The target was an OmpH family outer membrane protein from Pseudomonadota.

Target sequence: MEKNVFRFLKVTFAALAFTLPTLAMAQGKIAVVNLQEAILQTDIAQKRLTEVRNQEDYKADKAEFDKLKKEFDQLVQKFQKDAAVMSQEQQVAARQKLANKQSDLEHVTGKLQQAEQGAGQGLLQEMSPRVQEVLRELITTEGIGLLLQRSSVIHADAGYSITAKVTDKLNQMPAE

Starting binder sequence: MISAESAAVLTPDELARLRRLRKIIDYLSGDEPSGDSWLESFALDPEVNGKVQRYWDEKLAEFFGPDGRRRR

Folding the sequences together gives this model.
Amino acid sequence: MEKNVFRFLKVTFAALAFTLPTLAMAQGKIAVVNLQEAILQTDIAQKRLTEVRNQEDYKADKAEFDKLKKEFDQLVQKFQKDAAVMSQEQQVAARQKLANKQSDLEHVTGKLQQAEQGAGQGLLQEMSPRVQEVLRELITTEGIGLLLQRSSVIHADAGYSITAKVTDKLNQMPAE
Amino acid sequence: MISAESAAVLTPDELARLRRLRKIIDYLSGDEPSGDSWLESFALDPEVNGKVQRYWDEKLAEFFGPDGRRRR
């Protein structure tokens, strides 16, 4: 009887000592979020990208991109095949033609990128009120004392991330 | 595609621009849009990625600023 009481007391004290750091941690969990990732992985974001790519201006630029890419690849292949038999003047002319086509490709890729990036930035702005609501909810329900944007962090283990939780909650919200 | 032979015909500046452009071309040549590939595309342009990061840093400051007021 007395031995068992002392053994239980030792186990109880050790269990209490083991739990004290847990109570301190519960007052201020650290979390990390990548809000751009959280938003762009939503169902709404996927639909928005598809919508952008279906716009007539985008489709026209994409067709030009496909054409220019094919022409550039053909010029590279032709130069590779013919380079050994080209004069110096022919090599200069071929380089100029390649450089001009590369510039055309840069221009059209820039237009396509700008369309997609503009839509993404617009989506981030549009989603801001919903993100604020989700973050406030998660901070309360998860007991988060410090929330960091992923870009401010050199390293964090996956267990610190709430990115996927933000995505899931955003997918559960009504559009608008 | 960019090859070692293409490197022989372009200036170093042209080649560096083409290597960056190649990643963008590979992204735009993809057949299926997704949120993951869209996210990756922002990393291909450091200026855009920096703008987006600054935007969210600013928004986080608005969420939890000392006075809780917007600056604008």

All structures and effects on binding described here were inferred by computation, and none was measured.

The first mutant, E14R, had about the same predicted affinity as the starting design, which served as the baseline. In helix 2 of the binder, arginine kept the backbone hydrogen bond to target Q102 and added a hydrogen bond to target S103. Binder V9 lost its backbone hydrogen bond to target R95, which may have offset the gain. The change was not kept.

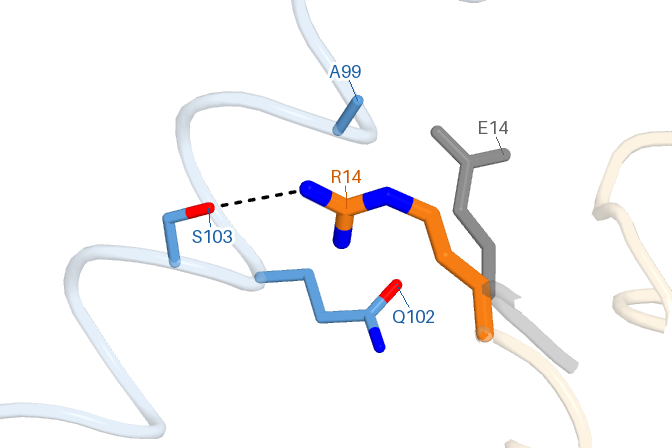
E14R is shown with the old side chain in gray, the new one in orange and target A99, Q102 and S103 in blue. Here and below, any dashes link polar atoms that lie close in one sampled model; the text goes by what most predictions agree on, which may be fewer bonds.

With R17H/F42D, predicted affinity fell sharply, and the pair was discarded. In the baseline, binder R17 in helix 2 formed a salt bridge with target E106, while F42 in helix 3 lay against target Q36, L40 and Q117. The mutant could not be placed reliably on the target, so its contacts were unknown. Loss of the salt bridge or replacement of a packed ring by a carboxylate could each have contributed.

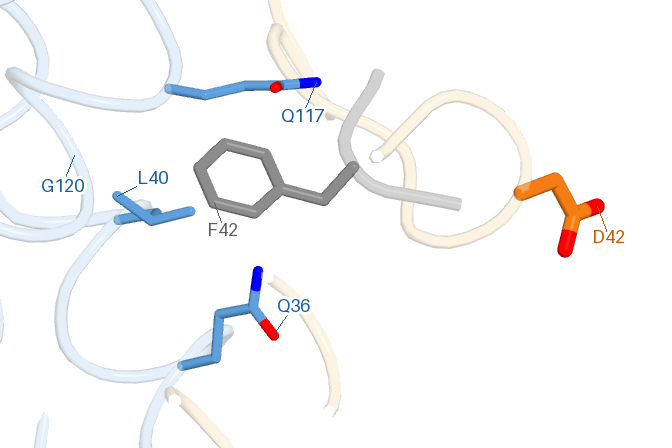
F42D is shown near target Q36, L40, Q117 and G120, with the mutant superimposed on the baseline pose.

E5Q/Q53A was computed to be neutral and was not retained. Binder E5 in helix 1 had rested on target Q80, which glutamine only grazed. In helix 4, alanine gave up the marginal contacts of Q53 with target Q36, Q149 and S151, while binder D57 gained a hydrogen bond to target Q149. Neither original side chain appeared essential.

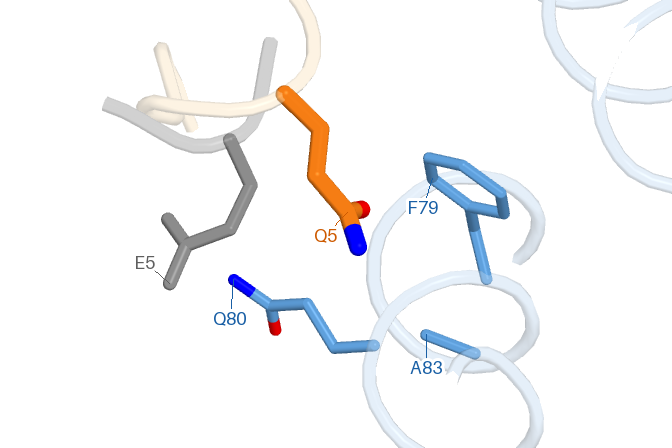
E5Q is shown near target F79, Q80 and A83, with the baseline binder superimposed on the mutant pose.

V52N/W56F likewise left predicted affinity about level, and the baseline stood. In binder helix 4, N52 stayed against target Q36, reached target L124 and formed hydrogen bonds to target Q36 and Q121. Binder N49 also bonded to target Q36. The smaller ring of F56 still met target L35, I39 and L124 but no longer S128 or V131, so new polar contacts may have compensated for reduced packing.

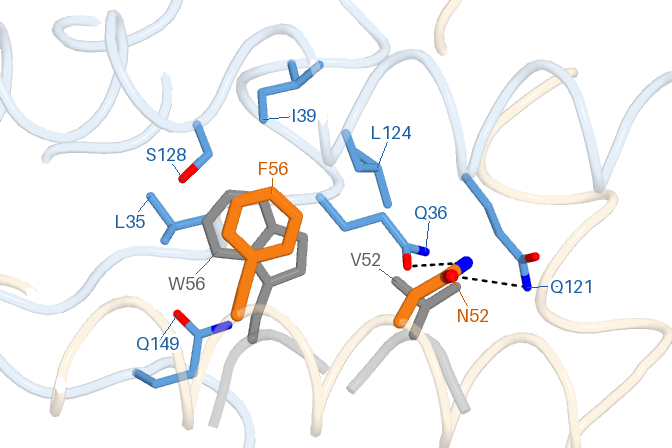
V52N and W56F are shown among target L35, Q36, I39, Q121, L124 and S128.

Predicted affinity rose with S6L/I25A, which became the baseline. Serine in binder helix 1 had only brushed target V76 and Q80, whereas leucine packed against target F79 and Q80. In helix 2, alanine remained in contact with target F65 and K69 despite its smaller size. Binder R17 gained a hydrogen bond to target S103 and binder L21 reached target F72, although V9 and E14 of the binder lost backbone hydrogen bonds. Better nonpolar coverage of target F79 or an easier fit of helix 2 could account for the rise, but the changes were not tested separately.

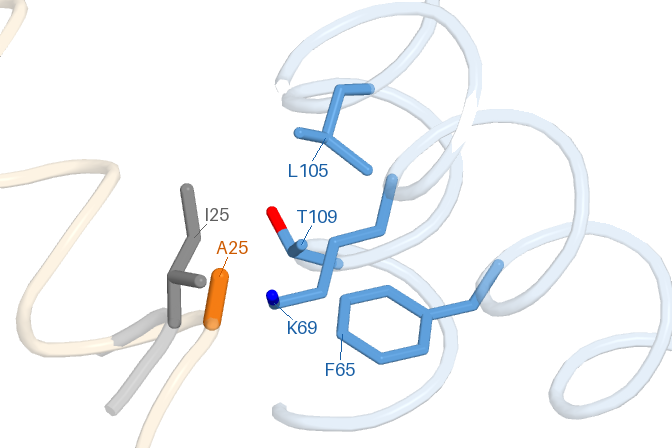
I25A is shown with target F65, K69, L105 and T109.

R17T was computed to be unfavorable and was dropped. Arginine had extended from helix 2 to pack against target E106, form a salt bridge with it and hydrogen-bond to target S103. Threonine made only glancing contact with target Q102 and E106. This acidic, polar patch therefore appeared to prefer a long, positively charged side chain.

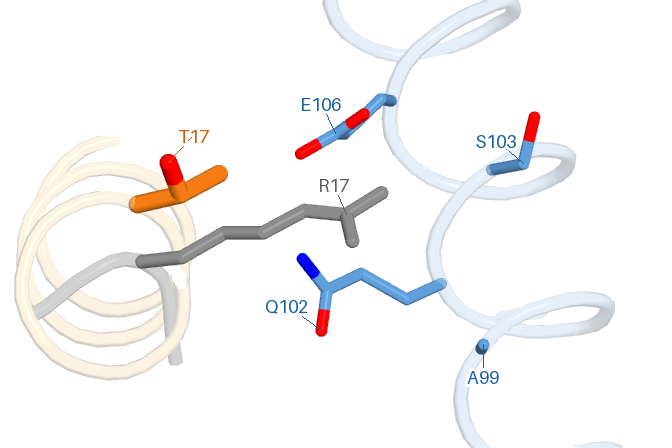
R17T is shown opposite target A99, Q102, S103 and E106.

The I24R mutant showed no clear shift in predicted affinity and was not carried forward. Isoleucine in binder helix 2 had contacted target T109 and Q113. Arginine packed only against Q113 but also hydrogen-bonded to it, apparently an even trade at a site polar enough to accept a charged group.

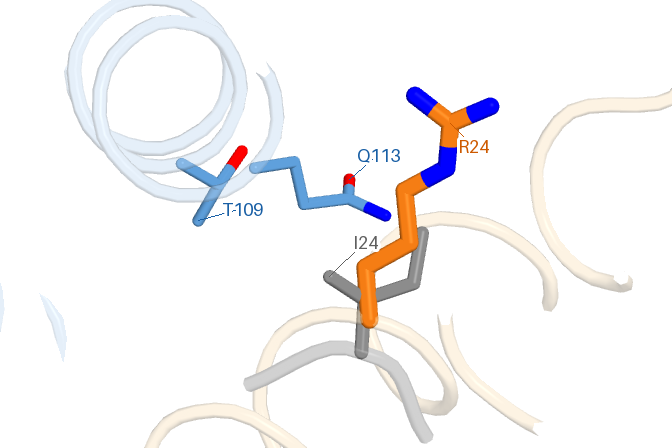
I24R is shown beside target T109 and Q113.

Predicted affinity also held steady with L60F, and leucine was retained. Both side chains at this helix 4 position lay against target L35 and Q149. The ring found no new partners, and the contacts that binder F63 gained with target L35 and V131 brought no evident benefit.

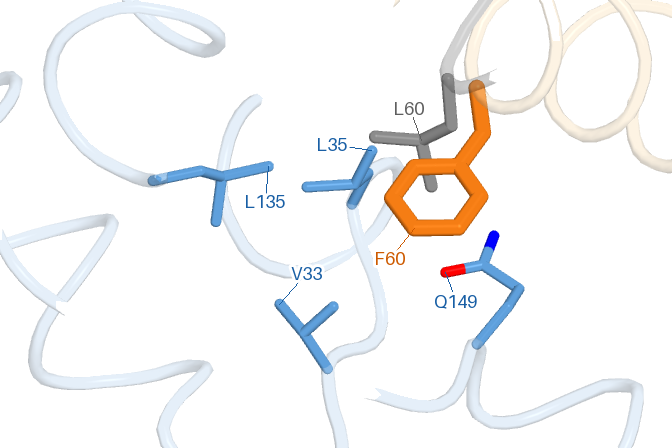
L60F is shown with target V33, L35, L135 and Q149.

M1H made no appreciable difference to predicted binding and was set aside. At the binder's N-terminus, a backbone hydrogen bond to target Q80 gave way to a faint contact, while binder L10 and S29 came to rest on target R95 and K69, respectively. Chain ends are often mobile, which may explain why the lost bond mattered little.

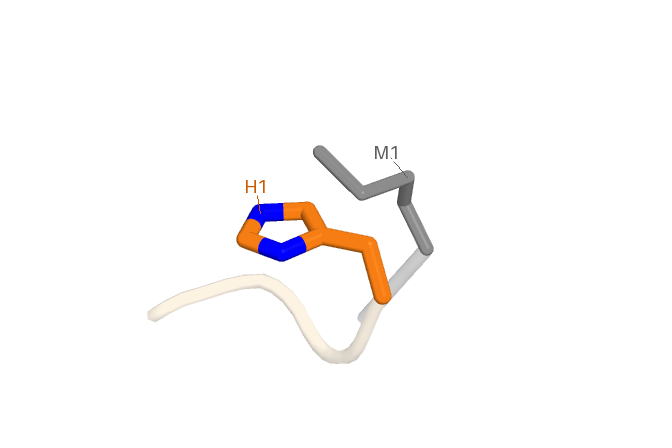
M1H is shown with no target residue close enough to be drawn.

F63W was computed to be favorable and joined S6L/I25A in the baseline. Phenylalanine in binder helix 4 had packed against target Q132 alone, whereas tryptophan spanned target S128, V131 and Q132. Binder Y55 also gained a hydrogen bond to target S128. The broader indole ring probably covered this helical surface more fully, and the gain came despite binder D36 approaching the similarly charged target E37.

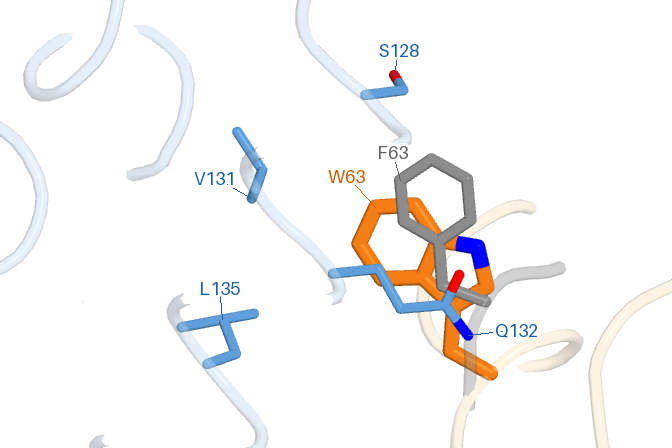
F63W is shown against target S128, V131, Q132 and L135.

Adding G30Q raised predicted affinity again, and the change was carried forward. In the loop between binder helices 2 and 3, glycine had scarcely contacted target R53, whereas Q30 formed a backbone hydrogen bond with it. Binder P33 settled back against the same arginine, while binder W38 lost contact with target A119. Because the new bond involved the backbone, the benefit may have come from restraining a flexible loop more than from the glutamine amide itself.

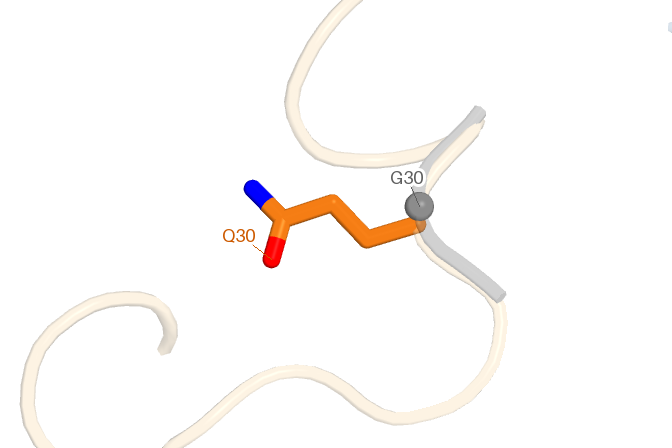
G30Q is shown without target residues, none being near enough to draw.

Predicted affinity fell with W63R, so tryptophan stayed. In the baseline, the indole lay across target S128, V131, Q132 and L135, and arginine retained only Q132. The hydrogen bonds from binder Q53 to target S151 and from binder Y55 to target S128 were also lost. A flexible, charged side chain was probably a poor substitute for a flat ring over the nonpolar valine and leucine.

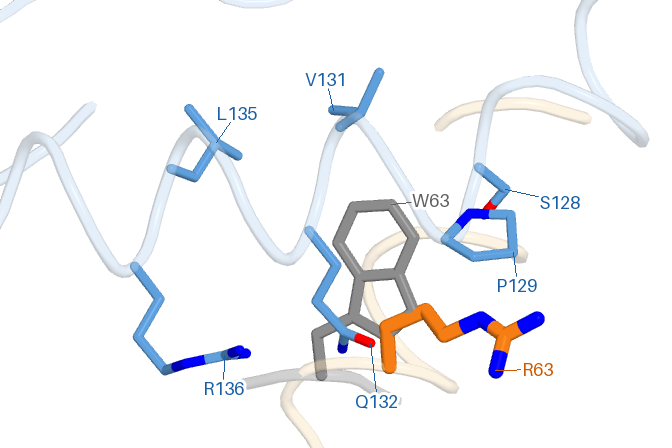
W63R is shown with target S128, P129, V131, Q132, L135 and R136.

For V48E, the computed effect was negligible, and the baseline was unchanged. Glutamate in helix 4 preserved the contact of valine with target Q117 and added a hydrogen bond to target Q121. Binder D45 and Y55 gained hydrogen bonds as well, while binder F42 lost contact with target G120. Polar groups must shed water to pair, which may explain the lack of net benefit.

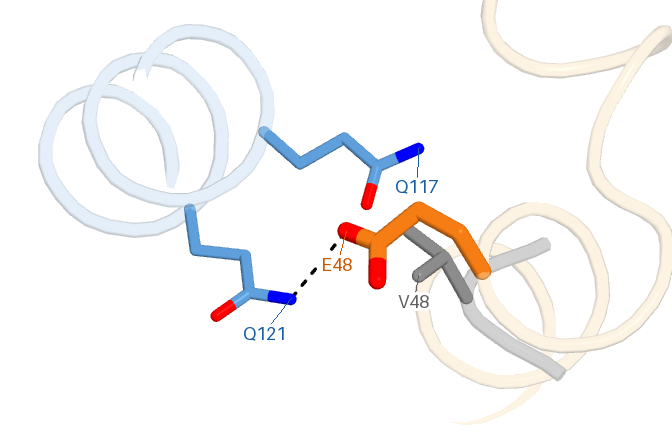
V48E is shown next to target Q117 and Q121.

R71E left predicted affinity essentially where it was and was not adopted. Neither residue in the binder's C-terminal tail made a persistent contact with the target, consistent with the position tolerating a reversal of charge.

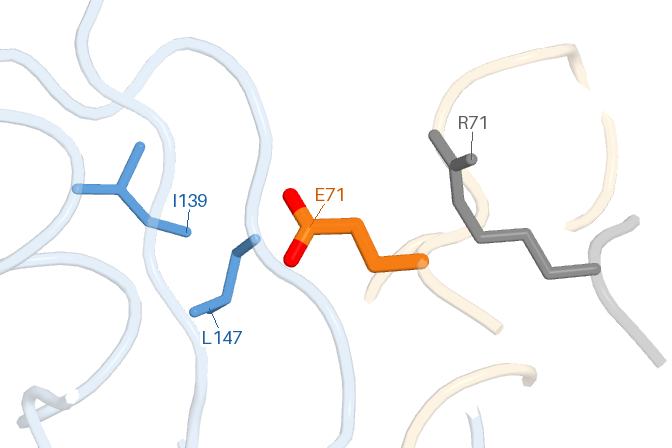
R71E is shown with target I139 and L147, the baseline binder being superimposed on the mutant pose.

The double mutant A25D/W63T was computed to be unfavorable and was rejected. Aspartate in helix 2 kept the contacts with target F65 and K69 and added a hydrogen bond to target T109. Threonine in helix 4 packed against and hydrogen-bonded to target Q132 but no longer covered target S128, V131 or L135. Binder S3 and L6 also lost contacts with target Q80. Removal of the indole was a plausible cause, given the W63R result, but a cost from placing a carboxylate beside target F65 could not be excluded.

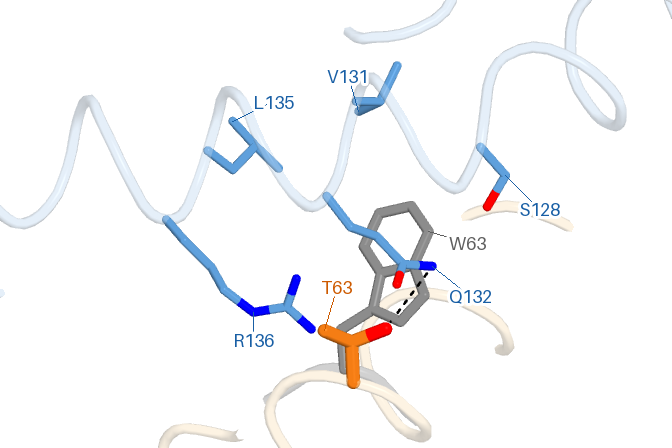
W63T is shown near target S128, V131, Q132, L135 and R136.

G35I lowered predicted affinity, and glycine was kept. In binder helix 3, glycine had only skimmed target L40, Q41 and Q46. Isoleucine packed against target Q41 and Q46, but binder P33 lost its contact with target L49. The contacts did not clearly explain the fall, although a bulky, branched residue may have disturbed the adjoining loop.

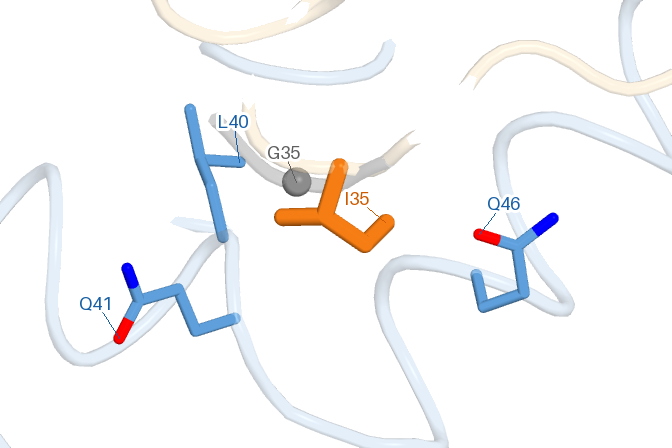
G35I is shown beside target L40, Q41 and Q46.

With L60V, predicted affinity was about the same, and the baseline again stood. The shorter side chain in helix 4 still touched target Q149 but no longer reached target L35. Together with L60F, this suggested that the position accepted nonpolar residues of several sizes.

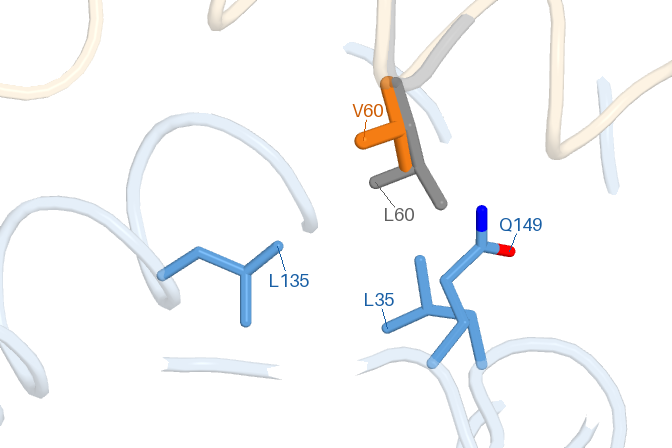
L60V is shown with target L35, L135 and Q149.

The best design in the series carried S6L/I25A/G30Q/F63W. Its predicted affinity was far above that of the starting design, and its interface was modelled with confidence.

Final binder sequence: MISAELAAVLTPDELARLRRLRKIADYLSQDEPSGDSWLESFALDPEVNGKVQRYWDEKLAEWFGPDGRRRR

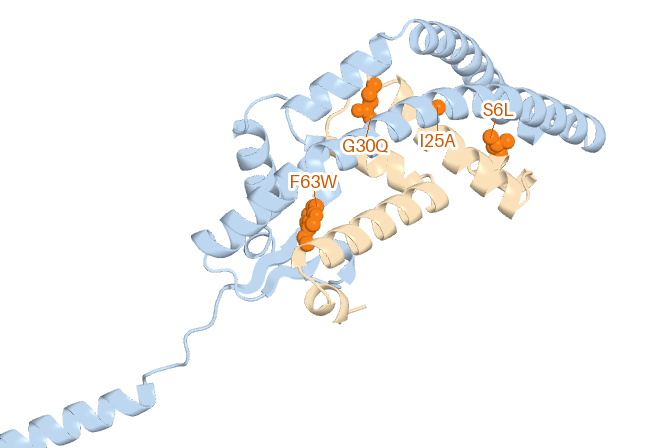
The whole final complex is shown with the target in pale blue, the binder in pale orange and the side chains that differ from the start as orange spheres.

Overall, the predictions favored a binder that laid nonpolar side chains along the target's helices and supplied a complementary charge at target E106. The clearest preferences were for a long, cationic residue at binder position 17 and a broad aromatic at position 63, where tryptophan covered target S128, V131, Q132 and L135. Glutamine was preferred to glycine at binder position 30, near target R53. Binder L6, against target F79, and the small A25, against target F65 and K69, were favored as a pair.

The rest of the modelled interface relied largely on aliphatic and aromatic residues whose individual contributions were not isolated. Binder L18, L21 and L28 covered the surface around target F65, F72, L105 and L112. Binder W38, L39 and F42 surrounded target L40, binder Y55 and W56 met target L124, and binder F64 lay on target L135 and I139.

The predictions argued against threonine at binder position 17, arginine at 63 and isoleucine in place of G35, as well as against A25D/W63T and, most strongly, R17H/F42D. They tolerated the changes tried at positions 1, 14, 24, 48, 60 and 71 and the pairs at 5/53 and 52/56. Extra side-chain hydrogen bonds to the target's glutamines were not, by themselves, enough to raise predicted affinity.